The binder covered a patch on the DUF3168 domain-containing protein from Filomicrobium made up of an alanine-rich helical stretch near the N-terminus and the loops beside it. Much of this surface was nonpolar, with a glutamate and an arginine available for charge pairing.

Target sequence: MEEAMIARLLADPGVAAYASTRIYPVSRPQGDQLPAVTLQRIDGGPTYSDDGETGLGNARVQIDTWAATYEVAKTLSRAVTASLSAFHGIAGGIDFQTILLNDARDFREAGGNQVEYLFRVSLDFNVWWRT

Starting design, an 85-residue minibinder: SEEERRLSRLRQKLYSIVEEWHRELANSDESPSSIGRRFRSRMEKLADENISKEDLESEGLRRMYFLIKAVGELMAETAEEIERR

All structures and binding outcomes here were predicted by computer, and none was measured.

On binder helix 4, L67, V71 and L74 gathered around target A7, flanked by salt bridges from R63 to target E3 and from E81 to target R8. On helix 1, Y15 and V18 lay against target T21, while H22 hydrogen-bonded to the backbone of target L10. Each mutant was made from the running best, initially this design, and all replacements were in the binder.

## Mutant 1: position 82

Replacing I with Y at position 82 ranked far worse. The isoleucine, on helix 4, had only grazed target P13, and with tyrosine the binder could not be placed reliably. The ring may have been too bulky, though so slight a contact explains little.

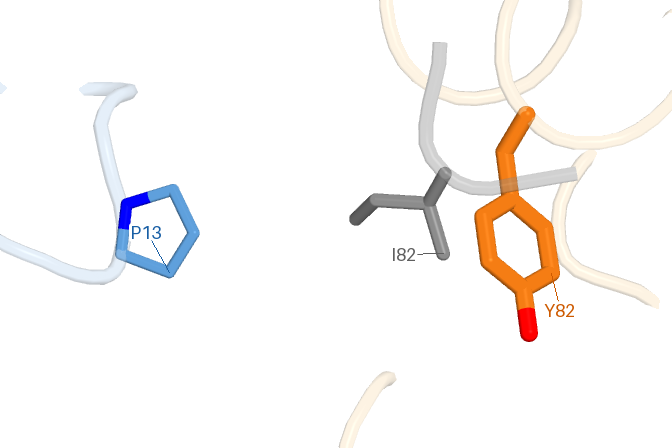
I to Y at position 82 near target P13, with the old side chain gray, the new one orange and the target blue. Here and below, any dashes link polar atoms that lie close in one sampled model; only those that persist from model to model count as bonds in the text.

## Mutant 2: position 63

R to Q at position 63 was strongly disfavored by the calculation. The arginine had lain against target E3 in a salt bridge, and the mutant had no dependable binding mode. Glutamine is shorter and neutral, so it probably gave up both packing and charge pairing.

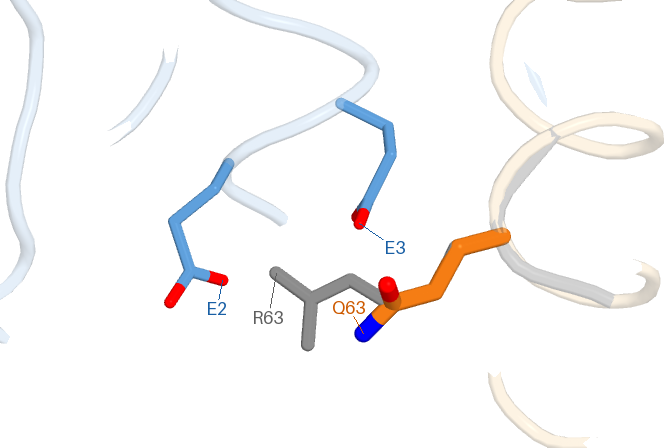
R to Q at position 63, overlaid on the earlier pose, with target E2 and E3.

## Mutant 3: positions 67, 74, 75 and 81

L to E at position 67, L to Y at 74, M to L at 75 and E to D at 81 were together expected to reduce affinity sharply. L67 had rested on target E3, I6 and A7, and L74 on target A7, R8, F87 and A91. M75 had skimmed target A11, while E81 paired with target R8. No trustworthy complex emerged. Putting an acid beside target E3 was a plausible cause, but was not tested alone.

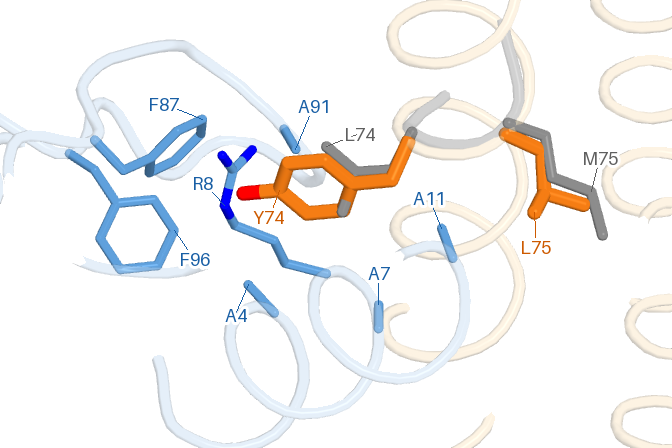
L to Y at position 74 and M to L at 75, with target A7, R8, A11, F87 and A91.

## Mutant 4: position 77

E to D at position 77 ranked far worse. The glutamate had only brushed target I90, yet shortening it while keeping the charge left the binder's placement uncertain. The contacts did not account for this.

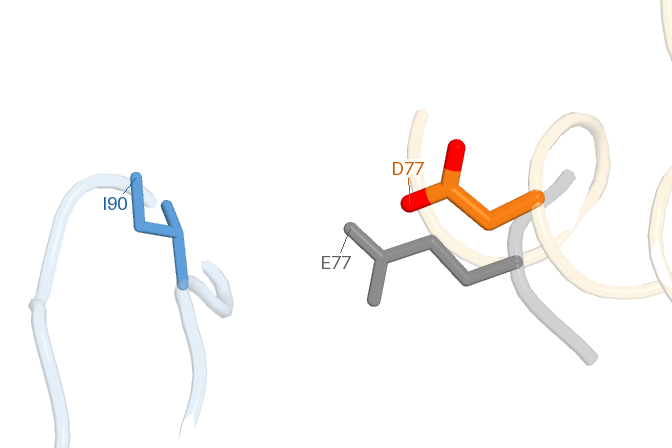
E to D at position 77 beside target I90.

## Mutant 5: positions 15, 63, 74 and 81

The combination of Y to M at position 15, R to K at 63, L to F at 74 and E to Q at 81 was heavily disfavored. It altered both salt-bridging residues, along with side chains touching target T21 and F87, and gave no reliable arrangement. Losing the charge opposite target R8 may have contributed.

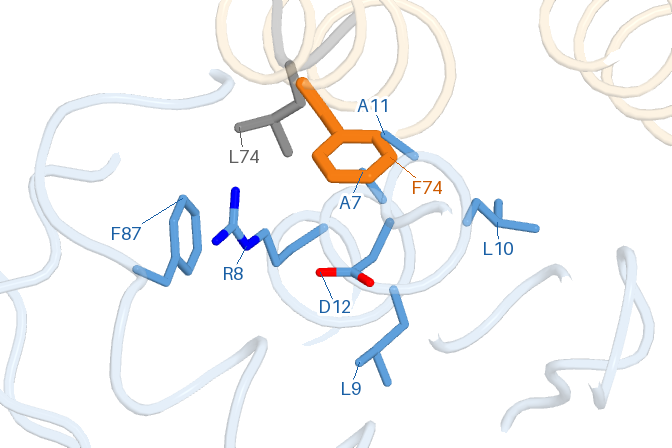
L to F at position 74, overlaid on the earlier pose, with target A7, R8, A11 and F87.

## Mutant 6: positions 18, 63, 74 and 82

With V to I at position 18, R to Y at 63, L to I at 74 and I to L at 82, the design ranked worse. Y63 lay against target E3, I6 and P25 but could not form the salt bridge. I74 traded target F87 for G92, I18 lost target T21, and L82 made no lasting contact. Binder H22 also lost its hydrogen bond. New packing elsewhere, such as L67 on target L10, apparently did not compensate.

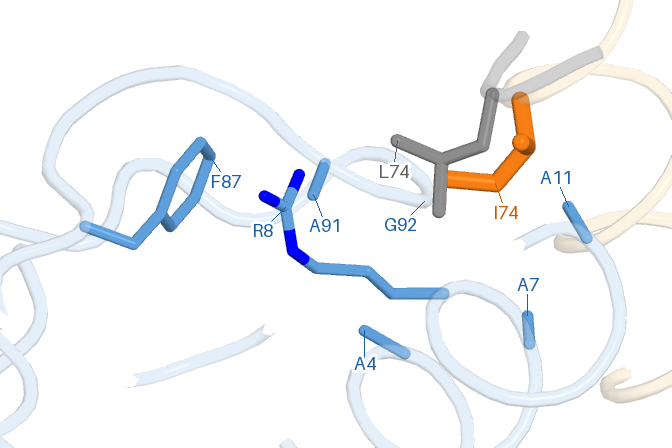
L to I at position 74, with target A7, R8, F87, A91 and G92.

## Mutant 7: position 78

T to V at position 78 ranked far better and became the running best. Threonine, on helix 4, had touched target P13, whereas valine covered both A11 and P13. Valine has nearly the same shape, with a methyl in place of the hydroxyl, which probably suited these nonpolar partners. Binder W21 also switched from packing against target A11 to hydrogen-bonding with its backbone.

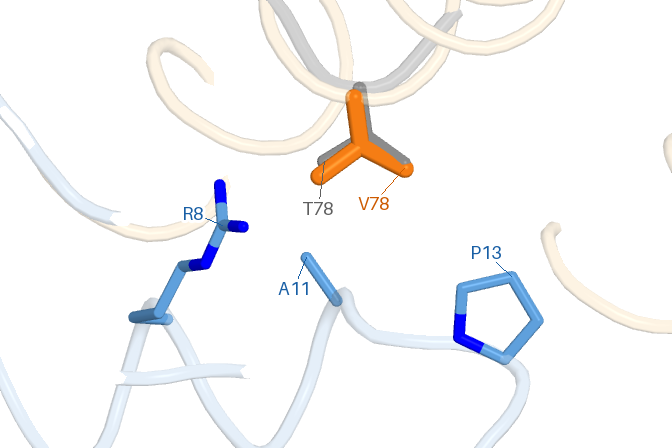
T to V at position 78, with target R8, A11 and P13.

## Mutant 8: positions 75, 78, 81 and 82

M to H at position 75, V to F at 78, E to R at 81 and I to W at 82 were expected to reduce affinity greatly. No credible complex was found. Large rings may have crowded target A11 and P13, and R81 may have repelled target R8, but these effects could not be separated.

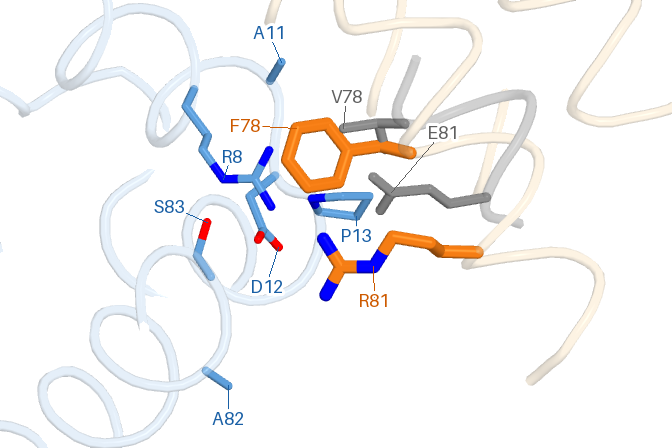
V to F at position 78 and E to R at 81, with target R8, A11, D12 and P13.

## Mutant 9: position 71

V to I at position 71 was strongly disfavored. Valine had sat directly on target A7, and with one more carbon the binder had no well-defined placement. This suggested little spare room in the middle of helix 4's contact face.

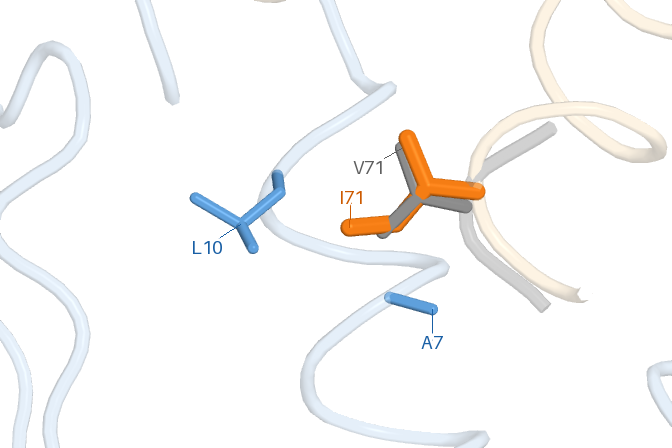
V to I at position 71, with target A7 and L10.

## Mutant 10: position 74

L to A at position 74 was expected to enhance affinity, and it joined V78 in the running best. Leucine had pressed against target A7, R8, F87 and A91, while alanine only grazed A7, R8 and A11. Binder E77 now reached target F87. The smaller side chain perhaps let helix 4 settle more comfortably.

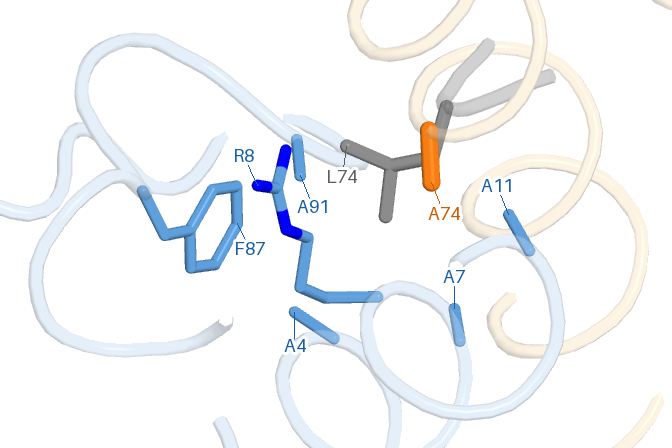
L to A at position 74, with target A7, R8, A11, F87 and A91.

## Mutant 11: position 43

M to L at position 43 left the ranking about the same and was not kept. Neither side chain at this helix 2 site made steady contact with the target.

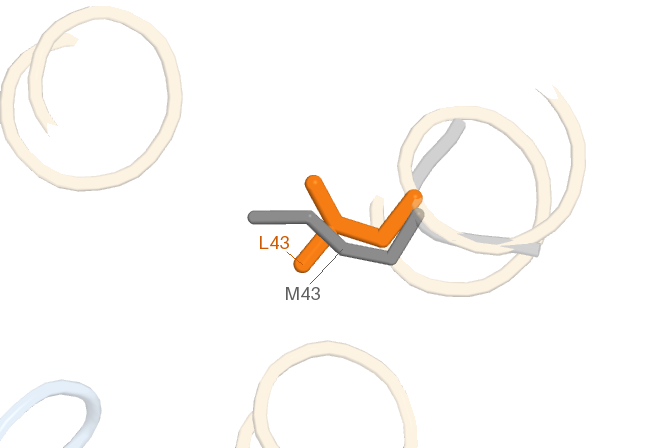
M to L at position 43, with no target residue close enough to draw.

## Mutant 12: position 77

E to N at position 77 was neither favored nor disfavored, and was set aside. Asparagine gave up target F87 and only skimmed R8 and I90, while binder A74 settled against target A7, perhaps offsetting the loss. Unlike the similarly short aspartate, it was tolerated, although the background had changed.

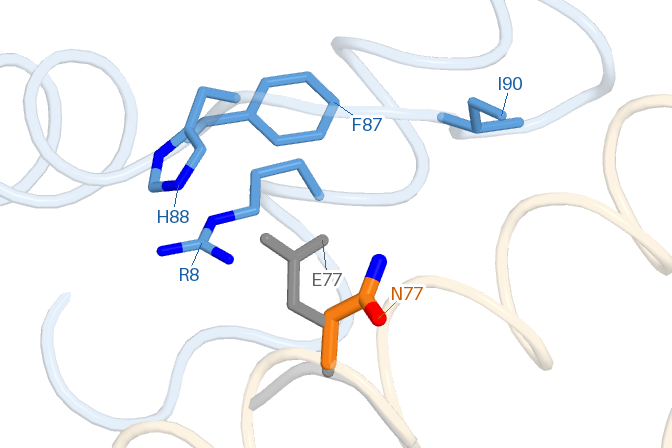
E to N at position 77, with target R8, F87, H88 and I90.

## Mutant 13: position 71

V to A at position 71 ranked about the same, so the running best stood. Contact with target A7 thinned and binder E77 left target F87, while W21 regained packing on target A11. The site seemed to accept shrinking more readily than growth.

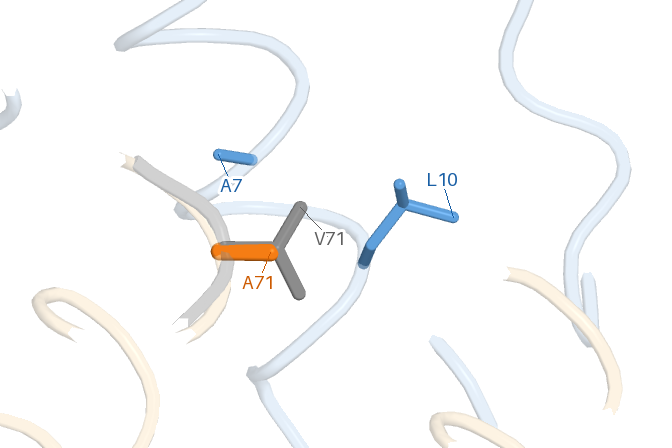
V to A at position 71, with target A7 and L10.

## Mutant 14: position 15

Y to R at position 15 had little effect on predicted affinity and was not carried forward. Arginine kept the helix 1 contact with target T21 and added a hydrogen bond to it. Competition from water may have limited that bond's value.

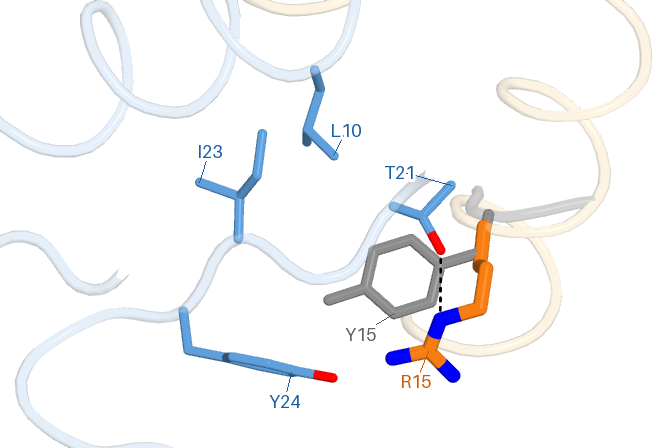
Y to R at position 15, with target L10, T21, I23 and Y24.

## Mutant 15: position 73

With E to F at position 73, the ranking hardly moved, and glutamate stayed. A hydrogen bond to the backbone of target G92 gave way to ring packing on target I90 and A91, apparently an even exchange.

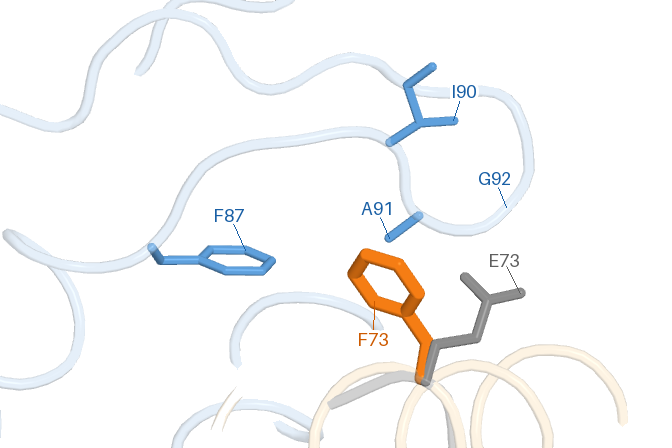
E to F at position 73, with target F87, I90, A91 and G92.

## Mutant 16: positions 19, 66, 71 and 77

Together, E to K at position 19, F to I at 66, V to A at 71 and E to Q at 77 were favored by the calculation, and all were kept. K19 rested on target T21, which glutamate had only brushed. Q77 exchanged packing on target F87 for a hydrogen bond to the backbone of I90, plausibly because an amide can donate where a carboxylate cannot. I66 kept target E3 but released G92 and I94, A71 eased off target A7, and binder A70 gained target A4. Smaller side chains may have allowed a closer fit, but no single replacement could be credited, and A71 alone had been neutral.

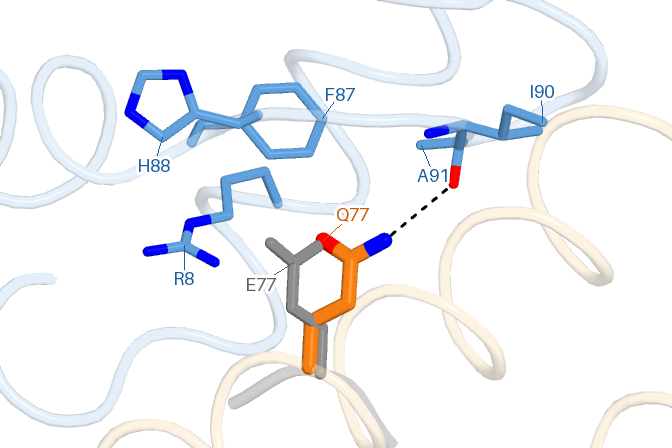
E to Q at position 77, with target R8, F87, H88, I90 and A91.

## The final design

Mutant 16 was the best overall, ranking far better than the start with a confidently predicted interface. It carried K19, I66, A71, A74, Q77 and V78.

Final sequence: SEEERRLSRLRQKLYSIVKEWHRELANSDESPSSIGRRFRSRMEKLADENISKEDLESEGLRRMYILIKAAGEAMAQVAEEIERR

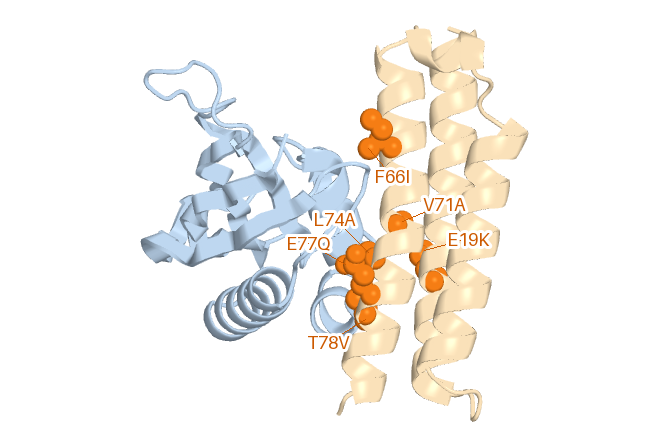
The final complex, with the target pale blue, the binder pale orange and side chains that differ from the start as orange spheres.

## What this target wanted

The predictions favored a compact nonpolar face on binder helix 4. The clearest evidence was for valine at 78, over target A11, and alanine at 74. Position 71 accepted valine or alanine, and leucine remained at 67. The favored designs all kept R63 opposite target E3 and E81 opposite target R8, although only R63 was tested alone.

Around this face, W21, H22, E73 and Q77 hydrogen-bonded to the target backbone, while Y15, V18 and K19 covered target T21. Position 15 also tolerated arginine, and 73 phenylalanine. The calculation argued against isoleucine at 71, tyrosine at 82, glutamine at 63 and aspartate at 77. On the weaker evidence of combined replacements, it also disfavored aromatic rings at 74 or 78, an acid at 67 and loss of the negative charge at 81.